User: What is the target, and where is its binding site?

Expert: It is a putative PIN domain protein from bacteria. The site is mostly helical, with some loop residues, and mixes hydrophobic, polar and acidic side chains.

User: Here is the target sequence: MLLYLDTCCFNRPFDEQAQVKIRLETEAKLHIQQLILEGKYKLAWSYVLDYENNLNPYVERQSRILQWKNIAKKTCNEAESILQEVEKLQKLGLKVVDSLHIACAMYLQCAYIITTDTGMLNKNVPKITVVNPIDFVRKESAA

And here is the starting minibinder: GRREILEAIREMVIRALRTIRRQEAIVAADPAGGPDRERRRRMLARQRSQYLQRLENIEDRLA

The predicted pose of the binder on its target:
């Protein structure tokens, strides 16, 4: 099963942890990353993740997140079919960058996009499941 | 549409290039960097070249 984690999910441990929800999201996504290291799930990567990680002004954070690219089993670059899918996704009211992440995940045939972005979570995107890391861990535990 | 998508990607690439140039300046100004300084400088130069090429391709498509 192939998973796509977006930029906000990768950065969650570096956010302020005073809120319980943020702490729970941090723990949940770290658990998911551990399951990837153990081989239970495969990781996807994309050129959009590269662009957004390169915006990170904190060199240590950028480098730690980039290590996950080396673990990824599938990676995509720009493709016309990705841009065509972004055009369709924009009709749902998604921002361009969110649509790019989803289009890359669809191109790579990911089962899930794991994100903390409510703009992405609140849309009913066909053919792929967009999920908060807490909800992913709950569903994975119930199986 | 397509133009809006390409403009958003162009903006992401331009911002990434800004960050890469800042990191190049930091690396160039660090006299205590040791052997990792040169490896990082080469990596940043490769990234900058790649991103400049992507920017040129995007601008051609927007022309």
């Amino acid at each position: 099963m192939l998973l796509y984690l977006d930029t906000c999910c990768f950065n969650r441990p570096f956010d302020e942890q005073a809120q319980v929800k943020i702490r729970l999201e941090t723990e949940a996504k770290l658990h998911i990353q551990q399951l990837i290291l153990e081989g239970k799930y495969k990781l996807a990567w994309s050129y959009v993740l590269d662009y957004e990680n390169n915006l990170n002004p904190y060199v240590e954070r950028q480098s730690r997140i980039l290590q996950w690219k080396n673990i990824a089993k599938k990676t995509c670059n720009e493709a016309e079919s990705i841009l065509q899918e972004v055009e369709k996704l924009q009709k749902l009211g998604l921002k361009v960058v969110d649509s790019l992440h989803i289009a890359c995940a669809m191109y790579l045939q990911c089962a899930y996009i794991i994100t903390t972005d409510t703009g992405m979570l609140n849309k009913n995107v066909p053919k792929i499941t967009v999920v908060n890391p807490i909800d992913f861990v709950r569903k994975e535990s119930a199986a | 549409g397509r133009r809006e998508i390409l403009e958003a990607i162009r903006e992401m690439v331009i911002r990434a290039l800004r960050t890469i140039r800042r990191q190049e300046a930091i690396v160039a100004a660090d006299p205590a960097g040791g052997p990792d300084r040169e490896r990082r400088r080469r990596m940043l130069a490769r990234q900058r070249s790649q991103y400049l090429q992507r920017l040129e391709n995007i601008e051609d498509r927007l022309a």

Expert: All structures and binding effects here are computed estimates that only experiments could confirm. Each round is compared with the incumbent, the best design so far.

User: Does aspartate in place of the binder's Glu4 raise, lower or preserve binding?

Expert: It is predicted to preserve it, so the incumbent stays. Glu4 hydrogen-bonds to target Gln90 and rests against Val96. The shorter aspartate holds neither contact, which suggests both are dispensable.

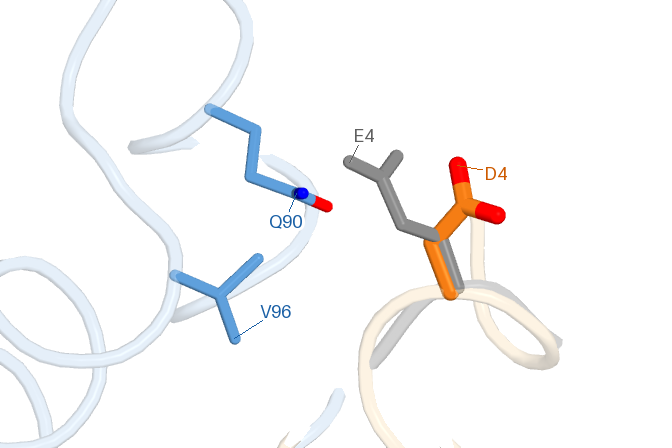
Aspartate in place of Glu4 near target Gln90 and Val96, with the old side chain gray, the new one orange and target residues blue. In every panel, a dashed line is a polar contact in that particular model; only those that persist from model to model count as bonds in the text.

User: Do tyrosine in place of Arg15 and valine in place of Ala16 give the target a stronger partner?

Expert: No, a far weaker one is predicted, with no reliable docking arrangement. Originally both positions graze target Leu55, and Ala16 also brushes Tyr51 and Asn54. Added bulk may crowd this patch, but neither substitution is isolated.

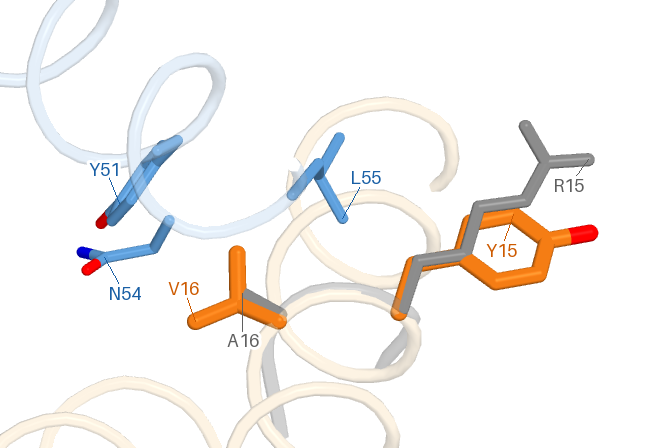
Tyrosine at 15 and valine at 16, with target Tyr51, Asn54 and Leu55.

User: Is glutamate in place of Ile5, with isoleucine in place of Val13, a gain, a loss or neutral?

Expert: A large predicted loss, leaving the binder's placement uncertain. Ile5 nestles among target Val86, Glu87, Gln90 and Val96, while Val13 meets target Tyr51. Burying a negative charge beside Glu87 could be costly, though the pairing leaves that unproven.

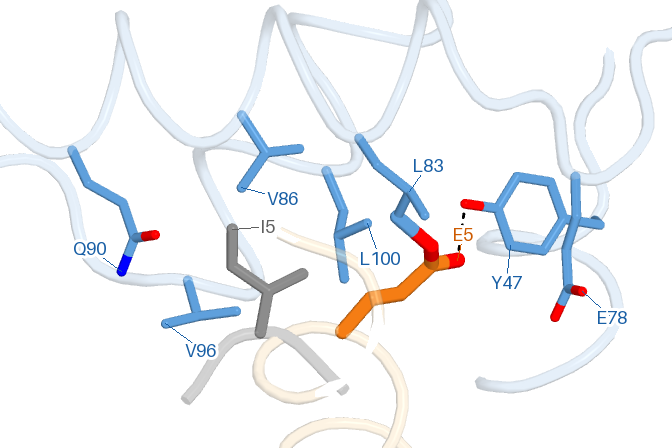
Glutamate in place of Ile5, with target Leu83, Val86, Gln90, Val96 and Leu100.

User: What does leucine in place of the binder's Tyr51 do to binding?

Expert: It preserves predicted binding, and the incumbent stands. Leucine keeps the packing against target Tyr51 and Asn54 but loses the hydrogen bond to Asn54. Binder Gln23 gains one to the Pro57 backbone, and Glu4 loses its own. The tyrosine hydroxyl appears optional.

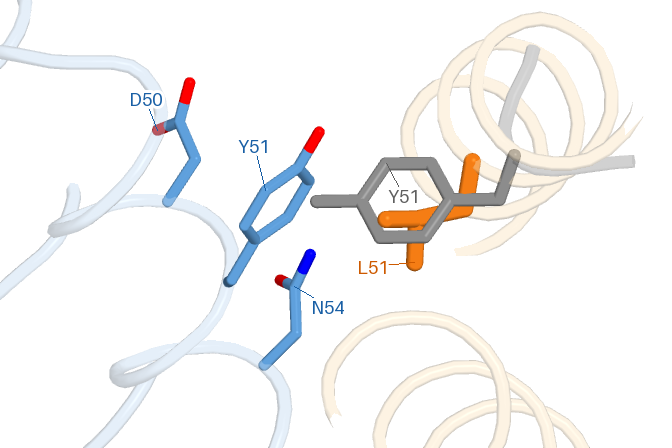
Leucine in place of binder Tyr51, with target Asp50, Tyr51 and Asn54.

User: Would leucine in place of Arg40 and glutamine in place of Arg54 make a stronger partner?

Expert: No, a weaker one in the model. Position 40 gives up its contact with target Val59 and only skims Ser63. Gln54 keeps arginine's packing and hydrogen bond with target Tyr51. Lost packing or lost positive charge could be responsible.

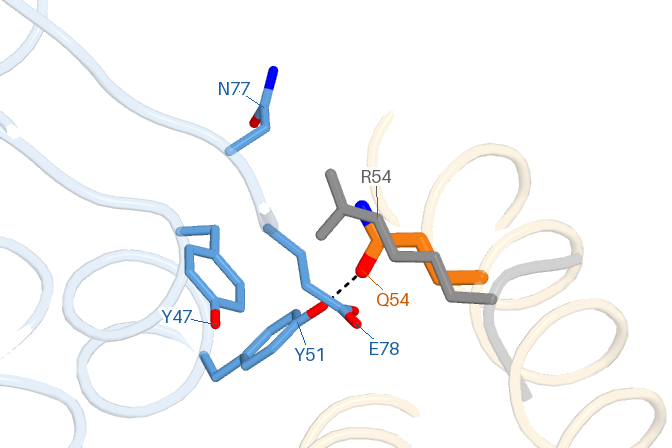
Glutamine in place of Arg54, with target Tyr47, Tyr51, Asn77 and Glu78.

User: How would you label lysine in place of Arg2 with tyrosine in place of Arg54?

Expert: A large predicted loss, with no dependable bound structure. Arg2 forms salt bridges with target Glu80 and Glu87 and lies against Leu83. Lysine keeps the charge but lacks the forked tip suited to bridging two carboxylates. Tyrosine might also fit poorly beside target Tyr51.

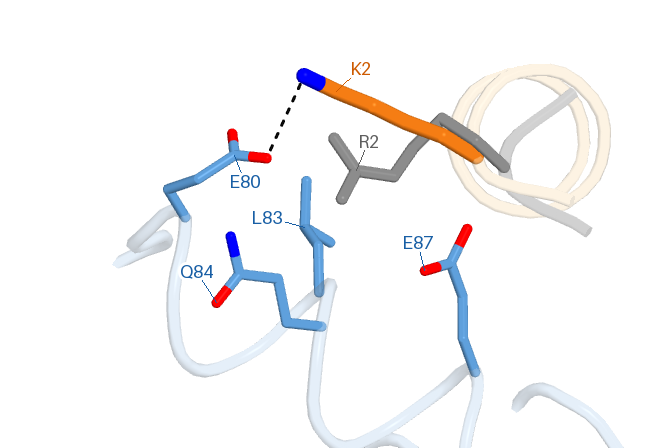
Lysine in place of Arg2, with target Glu80, Leu83, Gln84 and Glu87.

User: Do glutamine in place of Arg2 and alanine in place of Glu4 raise, lower or preserve binding?

Expert: They sharply lower predicted binding, and no convincing complex emerges. Glutamine cannot form Arg2's salt bridges, and alanine cannot hydrogen-bond to target Gln90. Since Glu4's contacts seem expendable, Arg2 is the likelier cause.

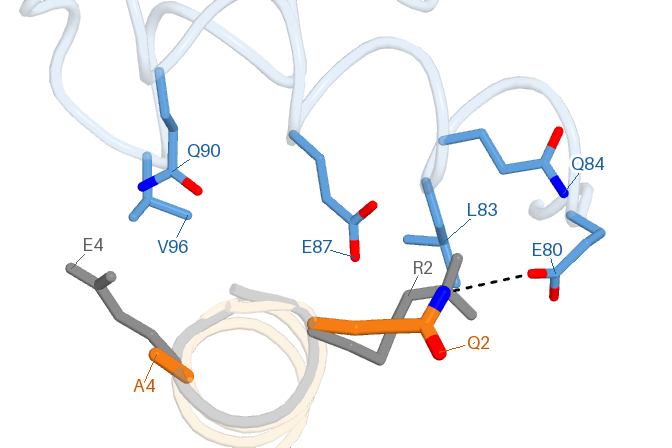
Glutamine at 2 and alanine at 4, with target Glu80, Glu87, Gln90 and Val96.

User: Does the target get a stronger partner with glutamine in place of both Ala8 and Arg15?

Expert: No, a weaker one is expected. Position 8 still meets target Val96, and position 15 still grazes Leu55. Glu4's contacts disappear, but that is tolerated in the first round, so the contacts leave this decline unexplained.

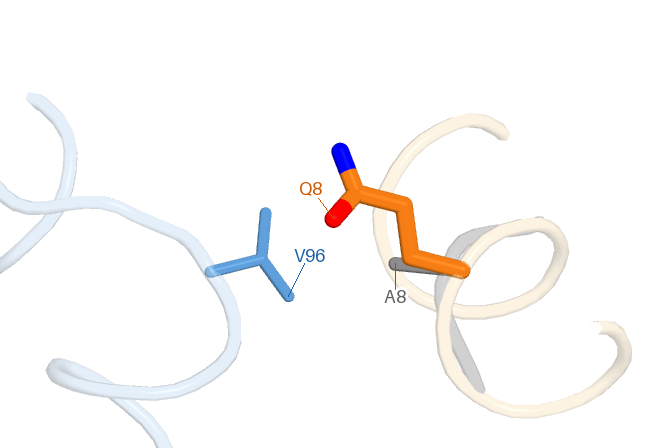
Glutamine in place of Ala8, with target Val96.

User: Gain, loss or neutral for serine in place of Gly1 with leucine in place of binder Tyr51?

Expert: Neutral by prediction, so neither carries forward. Like glycine, serine only brushes target Glu87 and Gln90. Leucine again keeps the packing on target Tyr51 and Asn54 without the hydrogen bond, and contacts elsewhere shift to no net benefit.

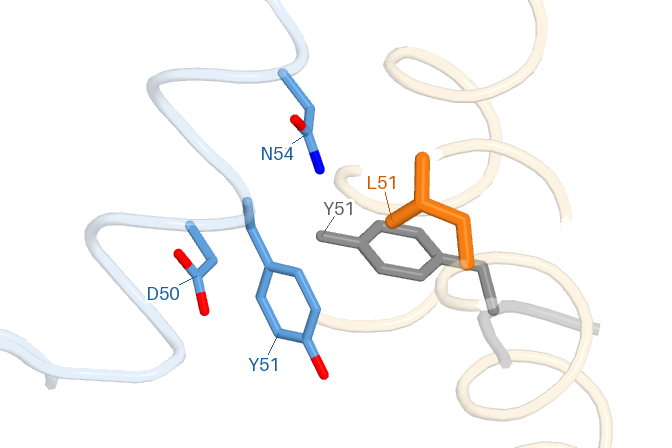
Leucine in place of binder Tyr51, with target Asp50, Tyr51 and Asn54.

User: What happens to binding with valine in place of Arg2 and leucine in place of Ile5?

Expert: Predicted binding falls steeply, and the binder has no trustworthy placement. Valine cannot pair with target Glu80 or Glu87, and leucine changes the shape presented to Val86 and Val96. Every Arg2 replacement so far fares badly, though always alongside another substitution.

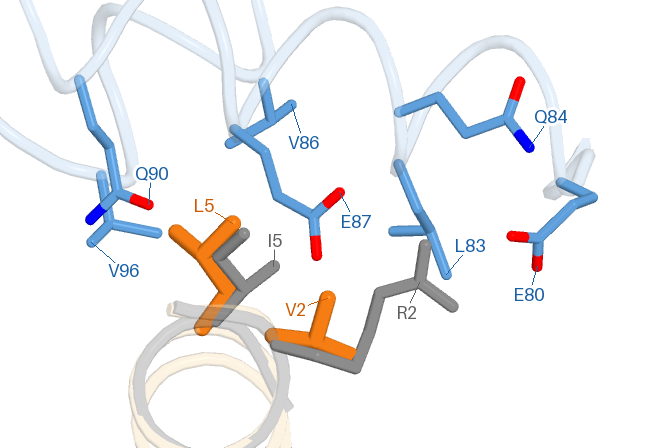
Valine at 2 and leucine at 5, overlaid on the earlier design's pose, with target Glu80, Val86, Glu87 and Val96.

User: Does isoleucine in place of Val13, alone, make a stronger partner?

Expert: Yes, a stronger predicted partner, and it becomes the incumbent. Both residues lean on target Tyr51, and the extra carbon probably covers the ring better. This also points to glutamate at position 5 as the problem in the earlier pair.

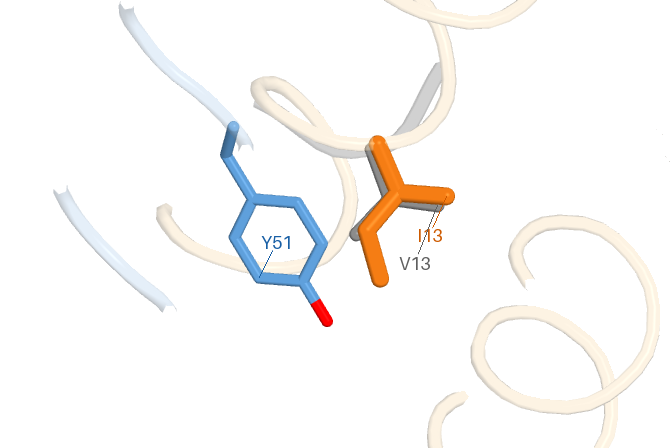
Isoleucine in place of Val13, with target Tyr51.

User: How would you label aspartate in place of both Glu11 and Arg40?

Expert: A predicted gain, and both carry forward. Position 11 has no lasting target contact either way. In the incumbent, Arg40 only skims target Val59, whereas Asp40 sits against it and hydrogen-bonds to Ser63. Binder Arg54 also gains a hydrogen bond to Asn77. These contacts may explain the gain, but neither substitution is tested alone.

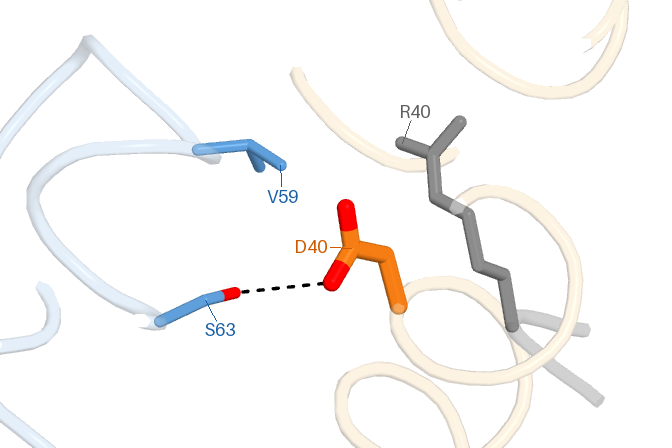
Aspartate in place of Arg40, with target Val59 and Ser63.

User: Do asparagine in place of Gln47 and phenylalanine in place of binder Tyr51 raise, lower or preserve binding?

Expert: They raise predicted binding, giving a new incumbent. Asn47 keeps the hydrogen bond to target Asn54 and adds packing there. Phe51 loses tyrosine's hydrogen bond but touches target Asp50 as well as Tyr51 and Asn54. Binder Ala16 also settles against Asn54, so the pair seems to give a closer fit.

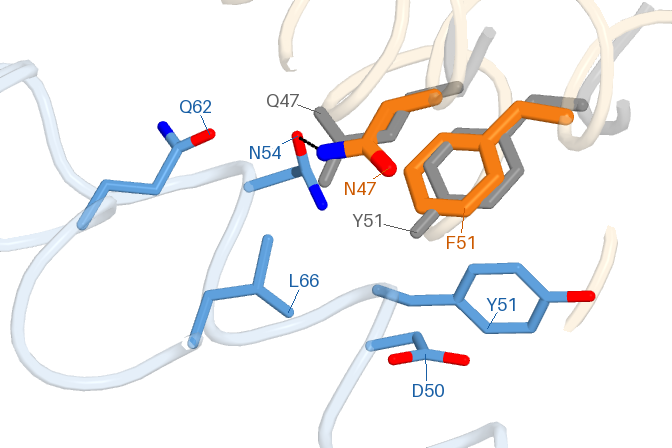
Asparagine at 47 and phenylalanine at 51, with target Asp50, Tyr51 and Asn54.

User: Would leucine in place of Met12 and alanine in place of Gln53 make a stronger partner?

Expert: Yes, the model favors this pair, and both are kept. Met12 touches target Tyr51 and Val97, while Leu12 contacts Tyr51, Glu52 and Leu55. Position 53 stays clear of the target. Leucine may fit more snugly and alanine may steady the helix, offsetting the loss of some polar contacts from binder Gln23 and Arg54.

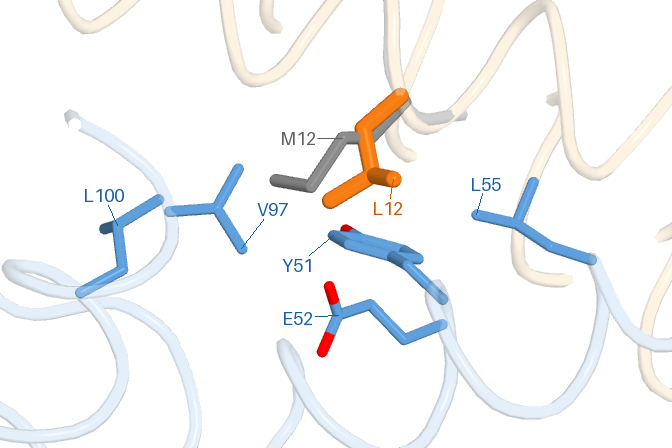
Leucine in place of Met12, with target Tyr51, Glu52, Leu55 and Val97.

User: Is asparagine in place of Thr19, with serine in place of Arg54, a gain, a loss or neutral?

Expert: Predicted neutral, so the incumbent stays. Asn19 keeps its contact with target Leu55 and trades packing on Asn54 for hydrogen bonds to the Asn54 and Asn56 backbone. Ser54 hydrogen-bonds to target Tyr51 but loses arginine's packing there and its bond to Asn77. Binder Arg2 also loses its Glu87 salt bridge. Gains and losses may cancel.

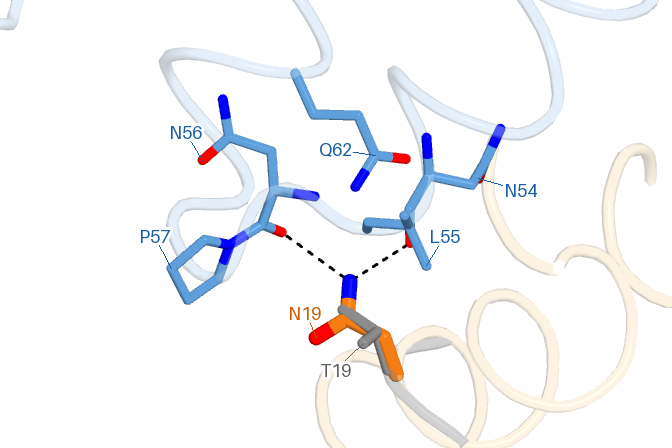
Asparagine in place of Thr19, with target Asn54, Leu55 and Asn56.

User: What do glutamine in place of Asn47 and histidine in place of Phe51 do to binding?

Expert: They lower it in the model, and neither is kept. Both hydrogen-bond to target Asn54, but packing on Asn54 and Asp50 is lost, including Ala16's contribution. Close packing here appears more valuable than another hydrogen bond.

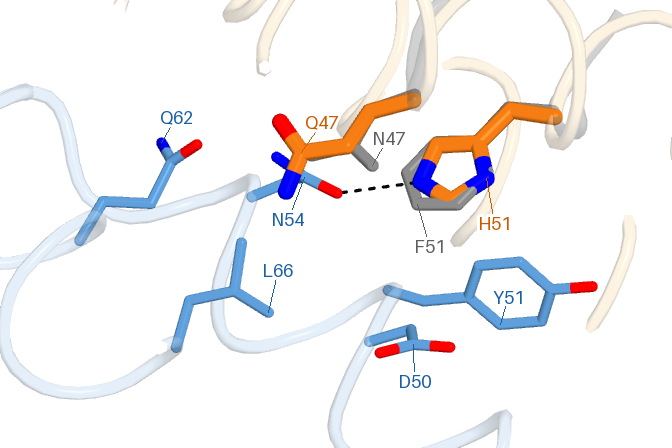
Glutamine at 47 and histidine at 51, with target Asp50, Tyr51 and Asn54.

User: Do asparagine in place of Thr19 and arginine in place of Asp60 make a stronger partner?

Expert: No, an equivalent one is predicted, and the incumbent stands. Asn19 again swaps packing on target Asn54 for backbone hydrogen bonds, while neither residue at 60 engages the target. The swap seems an even trade.

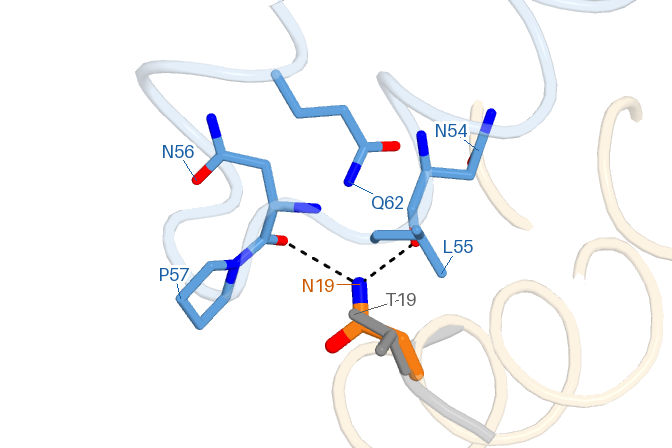
Asparagine in place of Thr19, with target Asn54, Leu55 and Asn56.

User: Which design is best overall?

Expert: The one carrying Asp11, Leu12, Ile13, Asp40, Asn47, Phe51 and Ala53. Its interface is confidently modelled, and its predicted binding is far better than the starting design's.

Its sequence is: GRREILEAIRDLIIRALRTIRRQEAIVAADPAGGPDRERDRRMLARNRSQFLARLENIEDRLA

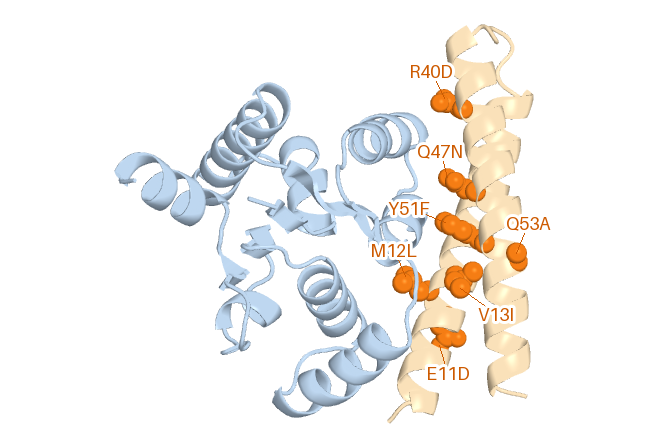
The final complex, with the target pale blue, the binder pale orange and the substituted side chains as orange spheres.

User: What does this target want from a binder?

Expert: At one end, the predictions favor arginine at binder position 2, bridging target Glu80 and Glu87, and isoleucine at 5, against Val86 and Val96. In the middle, they favor hydrophobic Leu12, Ile13 and Phe51 around target Tyr51, with compact Ala16 and Asn47 against Asn54. At the other end, the favored design sets Asp40 against target Val59. Binder positions 4 and 19 appear more forgiving.

The predictions argue against replacing Arg2, putting a negative charge at 5, adding bulk at 15 and 16, or trading packing at 47 and 51 for polar contacts. Most of this evidence comes from paired substitutions, and only Ile13 shows a predicted gain on its own.